# Fitting a minibinder to an archaeal dCTP deaminase

This site on an archaeal dCTP deaminase mixes nonpolar side chains with serines and charged groups. Covering nonpolar surface is favorable, but polar groups stripped of water need new partners. How can an 81-residue helical minibinder meet both demands?

None of these binders has been made or assayed, and all structures and binding effects are computed.

Target sequence: MLSDGDILRLLGSGELVIENFHRENLTPNGYDLTIAHISIPSKDAEIEEEKAVIPPMTWFLVGTEEVLSLPDDLACDLWIKTSWARKGVISSFGKIDAGFRGNLTLSAFNASRNELDISIGQKFAQMSLIPLHSRAEKGYADRSGNFQDQRGITIEPRKLI

Starting binder: DDDDDDDEIKMMLGMAMMILNRYDHNYRYINQYKEVNKSLDKEKAKKFIKKALKIFADHGYDDDDEEMFQQLLRRYDRYFN

Computed backbone of the complex, before any changes:
Amino acid sequence: MLSDGDILRLLGSGELVIENFHRENLTPNGYDLTIAHISIPSKDAEIEEEKAVIPPMTWFLVGTEEVLSLPDDLACDLWIKTSWARKGVISSFGKIDAGFRGNLTLSAFNASRNELDISIGQKFAQMSLIPLHSRAEKGYADRSGNFQDQRGITIEPRKLI
Amino acid sequence: DDDDDDDEIKMMLGMAMMILNRYDHNYRYINQYKEVNKSLDKEKAKKFIKKALKIFADHGYDDDDEEMFQQLLRRYDRYFN
């Protein structure tokens, strides 16, 4: 797991790229990702400024301000920040594959019976950077492109019966 | 009550969307979610949630979502059976 010093070193060498990087978002062993976009599909709402209110029991999406370019020897784990979890926000972020390029779209659910106040510029999730033992043979773009074509075929609902 | 039933349906819809969003970002599922989330029709919700469970089952092994899948399946069976 990379420290803040390790992250800064890799940013300085260009091996890791974080566009829209905020030095104050570094933690001892990770980086706090910034809310830049909030989508509430059930309300047809797309928020890019100020704040939003997520209704109770409502699925929503967060787009990060940061745009990543991970090297092929570095993967990422994502953890929702405790303040959101205490408010009843559930998440399933998973892992970010080595070689990933892009900002992040994070899926979350307000599992409480209360309205959730959420603002552009808040920290939503911490990423931890995990070194692979060796470079990935095929990175995110190579594998995800291949799987997308296969996923279209495998989505046919034949096996749950 | 009706409010408890509505909350349980919304919980399962949200869990279904978190599973589906991991495998397919197609806006088709978002439109189905919006329709069912607005109406809270029990038969439409059952069908949609079953579809999400089938997609996960057909995709195979994804350790990151296994616990949420099992919890959704348990809630589905308890509520609709």

Each round applies two binder mutations to the baseline, the best design so far. The starting binder is the first baseline.

## Round 1: R22M and L53N

Problem: Binder R22, in helix 1, rests against target G94, while L53, in helix 3, has no stable target contact. Is R22M with L53N a predicted gain in affinity?

Solution: No, predicted affinity drops, and the baseline stays. M22 touches target S92, the binder shifts, and binder D65 loses its hydrogen bond to that serine. Methionine may suit this polar loop poorly, or asparagine may disturb the binder's fold.

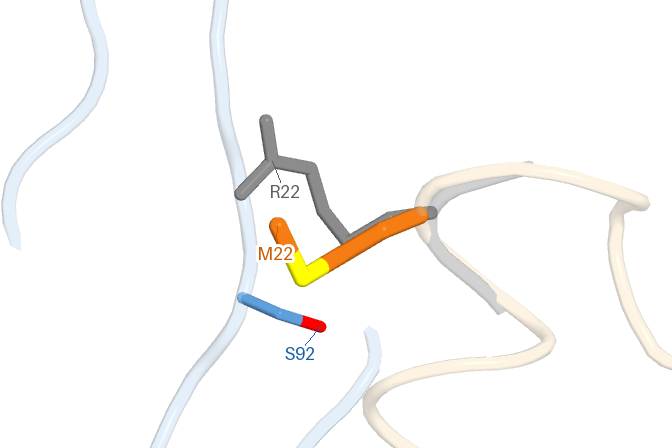
R22M near target S92, with the old binder overlaid on the new pose, the old side chain gray, the new one orange and target residues blue. Here and below, any dashes link polar atoms that lie close in one sampled model; the description keeps to bonds found in a majority of the models.

## Round 2: M18I and R22L

Problem: Binder M18, in helix 1, lies against target I90, S91, A108 and F109, and R22 against target G94. Claim: the M18I/R22L variant and the baseline are predicted to bind about equally. True or false?

Solution: False; predicted binding is far worse, and the pair is dropped. No reliable pose emerges. Isoleucine branches close to the backbone and may fit badly, while leucine removes a charge beside the target loop.

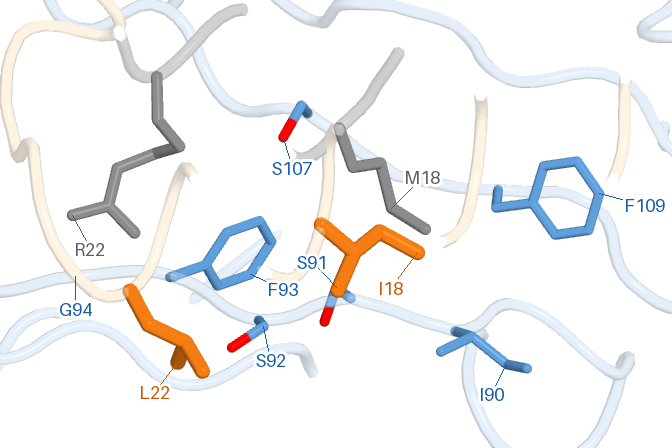
M18I and R22L with target I90, S92, G94 and F109.

## Round 3: Y23E and K34H

Problem: Binder Y23 grazes target R151. Binder K34, in helix 2, touches target P41 and forms a salt bridge with target D44. What predicted consequence do Y23E and K34H have for binding?

Solution: Modelled binding becomes much weaker, so neither is kept. The binder cannot be placed confidently. Histidine, shorter and mostly neutral, probably cannot replace the salt bridge, though Y23E may contribute.

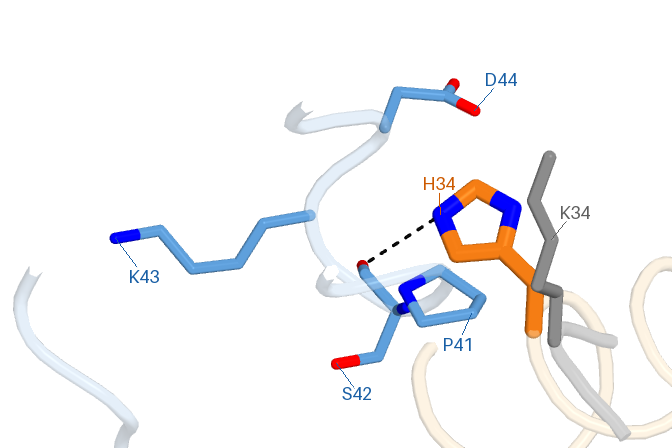
K34H with target P41 and D44.

## Round 4: I30M and K50Y

Problem: Binder I30, in helix 2, nestles against target P41 and W59; K50, in helix 3, has no lasting target contact. Rate I30M with K50Y as positive, negative or null for predicted affinity.

Solution: Null, most likely, so the baseline stands. M30 keeps both partners and reaches target I155, while Y50 stays unengaged. In the shifted pose, binder Y27 meets target W59 and L61, and binder N21 hydrogen-bonds to target S107, but binder D65 loses its bond to target S92. Gains and losses may cancel.

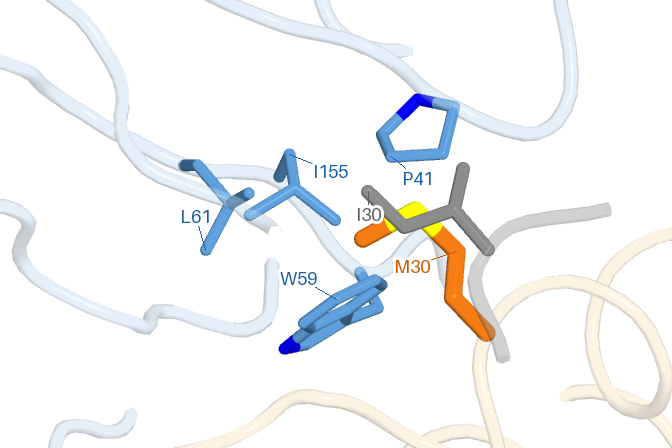
I30M with target P41, W59, L61 and I155.

## Round 5: M17F and L53I

Problem: Binder M17, in helix 1, leans on target W59; L53 has no regular target partner. What happens to predicted affinity with M17F and L53I?

Solution: Predicted affinity falls sharply, and both are discarded. No trustworthy pose is found. A rigid ring may fit against tryptophan less readily than flexible methionine, or L53I may upset the binder's own packing.

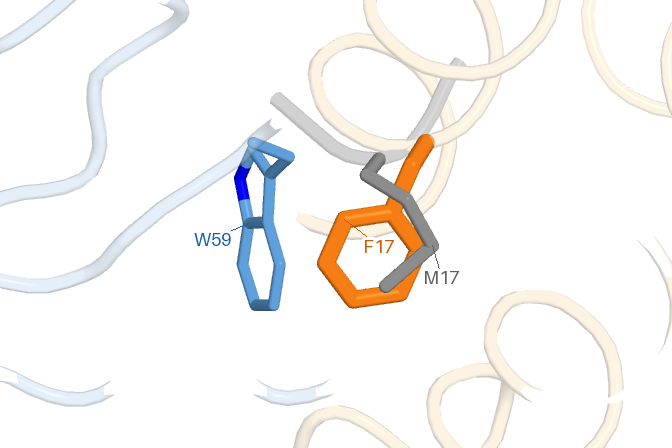
M17F beside target W59.

## Round 6: D7M and I55L

Problem: Binder D7, in helix 1, touches target M57 and pairs with the charge of target R113. Binder I55, in helix 3, makes no stable target contact. Would D7M with I55L hurt the binder's predicted grip?

Solution: Yes, the predicted grip weakens greatly, and the baseline remains. The pose becomes uncertain. Methionine cannot form the salt bridge, a plausible cause, although I55L is not tested separately.

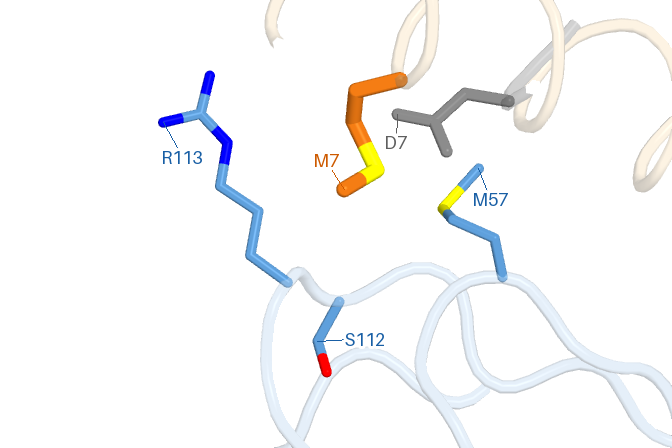
D7M with target M57 and R113.

## Round 7: I30V and K34E

Problem: Binder I30 contacts target P41 and W59, and binder K34 contacts target P41 and D44. Is I30V with K34E a predicted gain in affinity?

Solution: No, it greatly reduces predicted affinity and is rejected. The binder shifts, with V30 retaining both partners. E34 still touches target P41 but puts a negative charge near target D44. Repulsion replacing attraction is the likeliest cause, consistent with round 3, though the smaller valine may also matter.

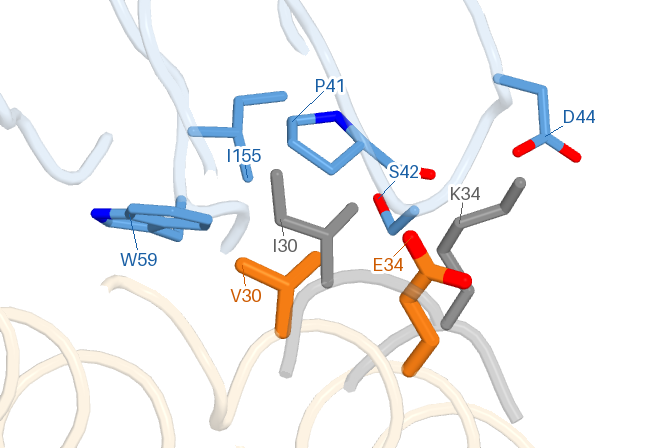
K34E and I30V with target P41, D44 and W59.

## Round 8: K10Y and M11Q

Problem: In helix 1, binder K10 touches target M57, and binder M11 covers target M57, F109 and A111. Claim: the K10Y/M11Q variant and the baseline are predicted to bind about equally. True or false?

Solution: False; the variant is predicted to bind far worse and is set aside. It has no dependable pose. Glutamine's polar amide may be costly to bury on this nonpolar patch, and tyrosine may crowd it.

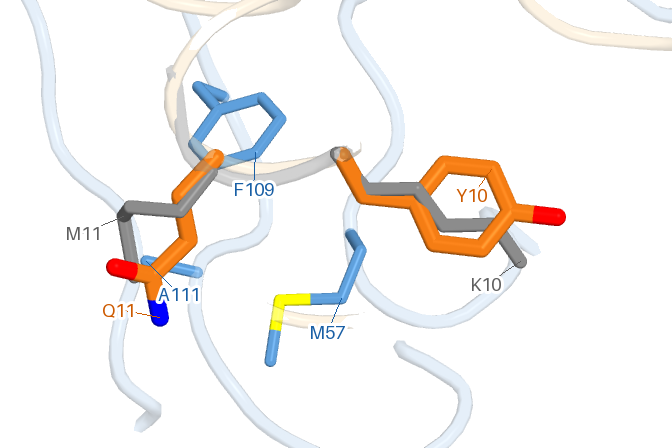
M11Q and K10Y with target M57, F109 and A111.

## Round 9: M11L and N21S

Problem: Binder M11 covers target M57, F109 and A111. Further along helix 1, N21 sits against target W59 and S107. What predicted consequence do M11L and N21S have for binding?

Solution: Predicted binding becomes stronger, and this variant is the new baseline. L11 keeps target M57 and F109, and S21 hydrogen-bonds to target S107, although binder Y33 loses its bond to the backbone of target W59. A compact hydroxyl may suit the spot better than an amide, but the two mutations cannot be credited separately.

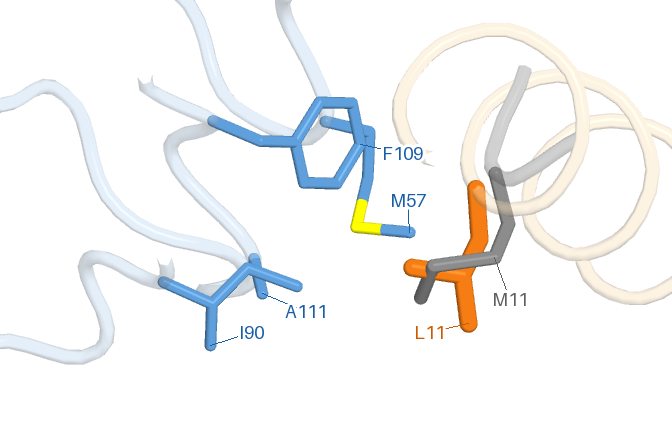
M11L with target M57, F109 and A111.

## Round 10: M18L and N26P

Problem: Binder M18 now contacts target I90, S91, S107, A108 and F109. Binder N26, at the start of helix 2, has no stable target contact. Rate M18L with N26P as positive, negative or null for predicted affinity.

Solution: Positive, most likely, and both join the baseline. L18 keeps the same partners, and P26 meets target W59. Binder R22 settles against target S92 and G94, and binder Y33 regains its backbone hydrogen bond. Leucine has less flexibility to lose on binding than methionine, and proline suits a helix's first turn, so either could help.

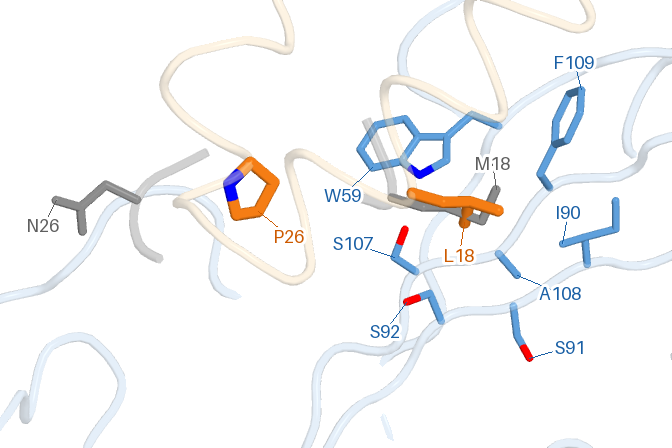
M18L and N26P with target W59, I90, S107 and F109.

## Round 11: Y27S and M68S

Problem: Binder Y27, in helix 2, lies along target I155, E156 and P157. Binder M68, in helix 4, brushes target I90 and S92. What happens to predicted affinity with Y27S and M68S?

Solution: Predicted affinity falls, so the baseline is retained. S27 no longer reaches target P157, S68 has no stable target contact, and binder R22 loses a hydrogen bond to target S92. That lost bond or reduced packing at either position could be responsible.

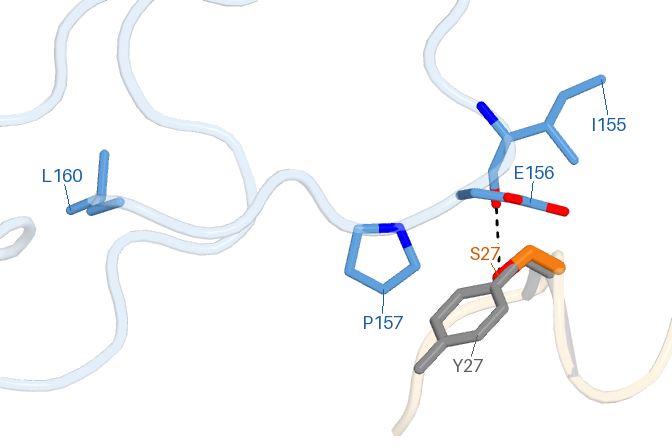
Y27S with target I155, E156 and P157.

## Round 12: Y27K and E66K

Problem: Binder Y27 lies along target I155, E156 and P157, while E66, in helix 4, has no steady partner on the target. Would Y27K with E66K hurt the predicted grip?

Solution: No, predicted binding holds steady, and the baseline is unchanged. Neither lysine engages the target consistently. The tyrosine's contacts thus seem dispensable, which casts more suspicion on M68S in round 11.

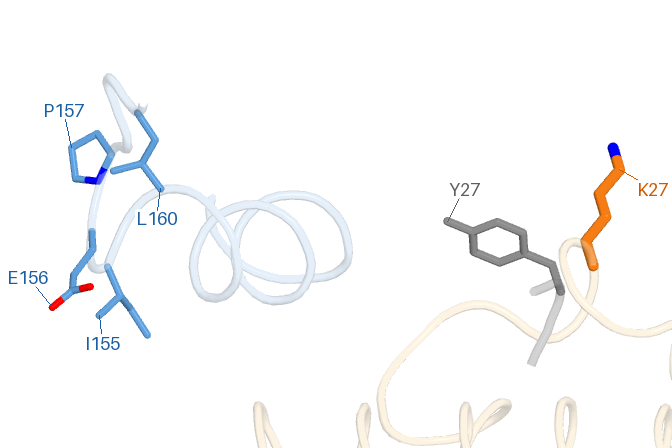
Y27K with target I155, E156 and P157.

## Round 13: L18M and R28K

Problem: Binder L18 contacts target I90, S91, S107, A108 and F109; R28, in helix 2, has no lasting target contact. Is L18M with R28K a predicted gain in affinity?

Solution: No, predicted affinity decreases, and L18 and R28 stay. M18 touches the same residues, but binder R22 leaves target G94 and binder I30 leaves target I155. Together with round 10, this suggests that leucine seats the binder better, though neither round changes position 18 alone.

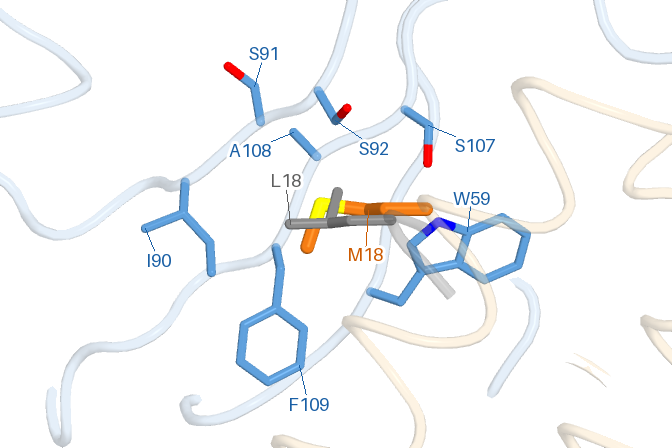
L18M with target I90, S91, S107, A108 and F109.

## Round 14: L11M and N31D

Problem: Binder L11 rests on target M57 and F109; N31, in helix 2, has no regular target partner. Claim: the L11M/N31D variant and the baseline are predicted to bind about equally. True or false?

Solution: True, about equally in the prediction, so the baseline continues. M11 adds target A111, and D31 stays unengaged. Either nonpolar residue seems adequate, hinting that N21S matters more in round 9.

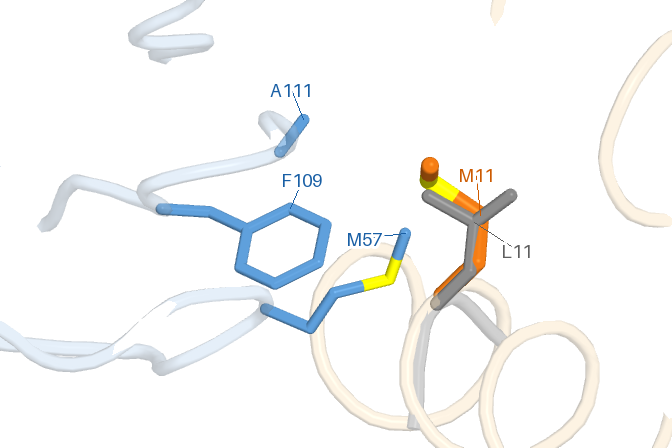
L11M with target M57, F109 and A111.

## Round 15: L11M and M15I

Problem: Binder L11 touches target M57 and F109, and M15, one helical turn along, skims that phenylalanine. What predicted consequence do L11M and M15I have for binding?

Solution: Essentially none; modelled binding is unchanged, and neither is adopted. M11 contacts target F109 and A111 but not M57, while I15 settles onto target F109. Nonpolar coverage appears to be rearranged without net benefit.

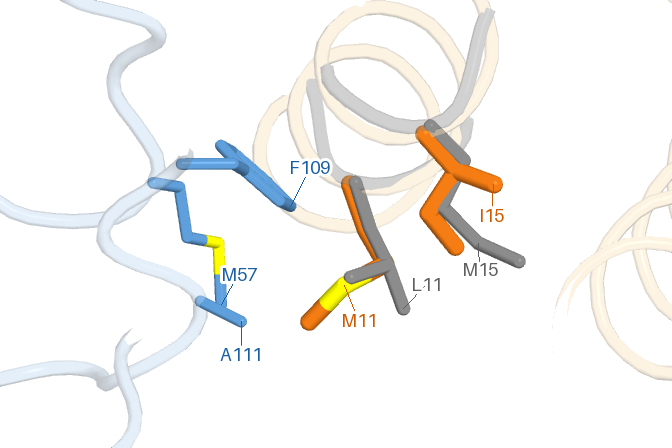
L11M and M15I with target M57, F109 and A111.

## Round 16: L11Y and R22K

Problem: Binder L11 touches target M57 and F109. Binder R22 hydrogen-bonds to target S92 and lies against it and target G94. Rate L11Y with R22K as positive, negative or null for predicted affinity.

Solution: Null, most likely, leaving the baseline in place. Y11 and binder M15 both meet target F109, with Y11 also reaching target A111. K22 touches target S92 without the hydrogen bond. The patch apparently accepts a ring, and lysine may preserve the polar character missing in rounds 1 and 2.

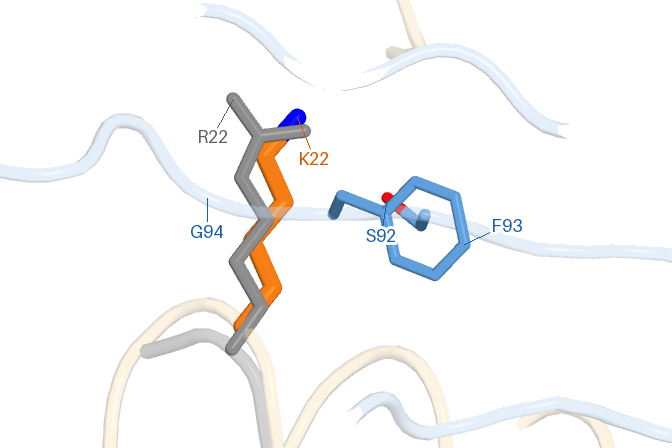
R22K with target S92, F93 and G94.

## Round 17: L18F and Y33I

Problem: Binder L18 sits among target I90, S91, S107, A108 and F109. Binder Y33, in helix 2, lies against target W59 and hydrogen-bonds to its backbone. What happens to predicted affinity with L18F and Y33I?

Solution: Predicted affinity plunges, and the pair is dropped. No convincing pose remains. Phenylalanine may overfill the space around position 18, while isoleucine lacks tyrosine's ring and hydroxyl.

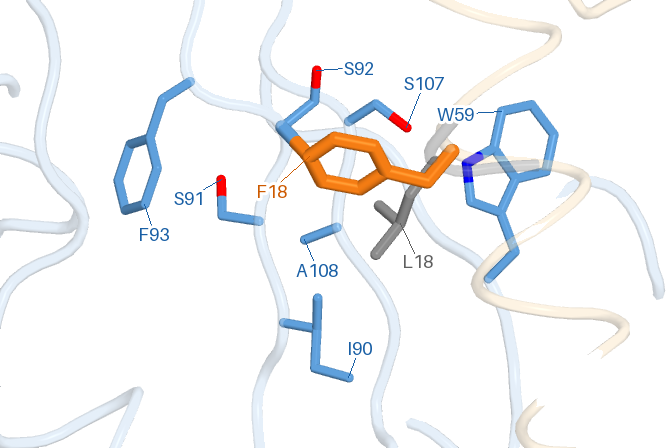
L18F with target I90, S91, S107 and A108.

## Round 18: L18Y and Y33T

Problem: Binder L18 again starts among target I90, S91, S107, A108 and F109, with binder Y33 bonded to the backbone of target W59. Would L18Y with Y33T hurt the predicted grip?

Solution: Yes, predicted binding weakens severely, and the baseline stays. Placement is again unreliable. Tyrosine may be too bulky at 18, and threonine too short to reach the target backbone from 33. As in round 17, either could be responsible.

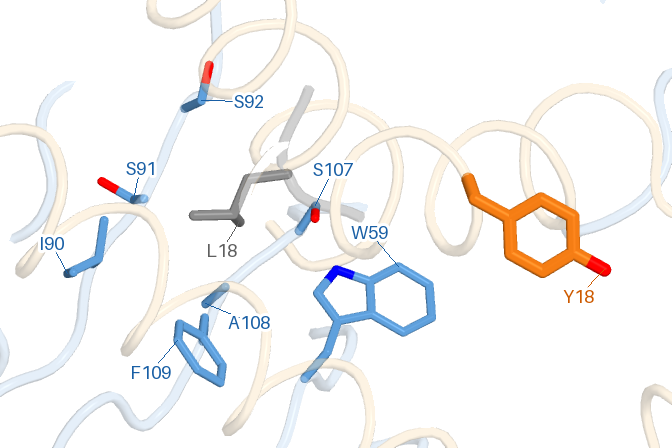
L18Y overlaid on the earlier design's pose, with target I90, S107, A108 and F109.

## The resulting binder

The best design comes from round 10 and carries M11L, M18L, N21S and N26P. It is predicted to bind far better than the starting binder, with a confidently modelled interface.

Final sequence: DDDDDDDEIKLMLGMAMLILSRYDHPYRYINQYKEVNKSLDKEKAKKFIKKALKIFADHGYDDDDEEMFQQLLRRYDRYFN

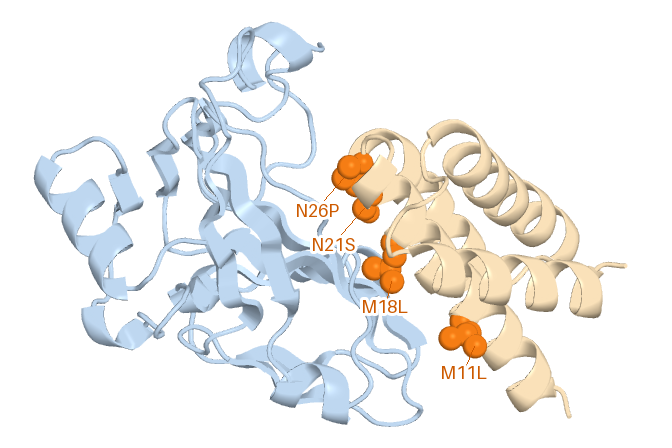
The whole final complex, with the target pale blue, the binder pale orange and side chains that differ from the start as orange spheres.

## What this target wants

The predictions favor an interface carried by binder helices 1 and 2, although paired mutations leave individual preferences inferred. Position 18 favors leucine against target I90, A108 and F109. Position 11 accepts leucine, methionine or tyrosine over target F109. Binder M17, P26, I30 and Y33 surround target W59, with methionine also tolerated at 30.

Around this nonpolar center, the predictions favor matched polar partners. Binder D7 pairs with target R113, and binder K34 with target D44. Binder S21 hydrogen-bonds to target S107, binder H25 to target N146, and binder R22 and D65 to target S92. Lysine appears acceptable at 22 and 27.

The predictions argue against removing either salt bridge, especially by placing an acid opposite target D44. They also disfavor designs with isoleucine or a ring at binder position 18, phenylalanine at 17, glutamine at 11, a nonpolar residue at 22, or a smaller substitute for Y33.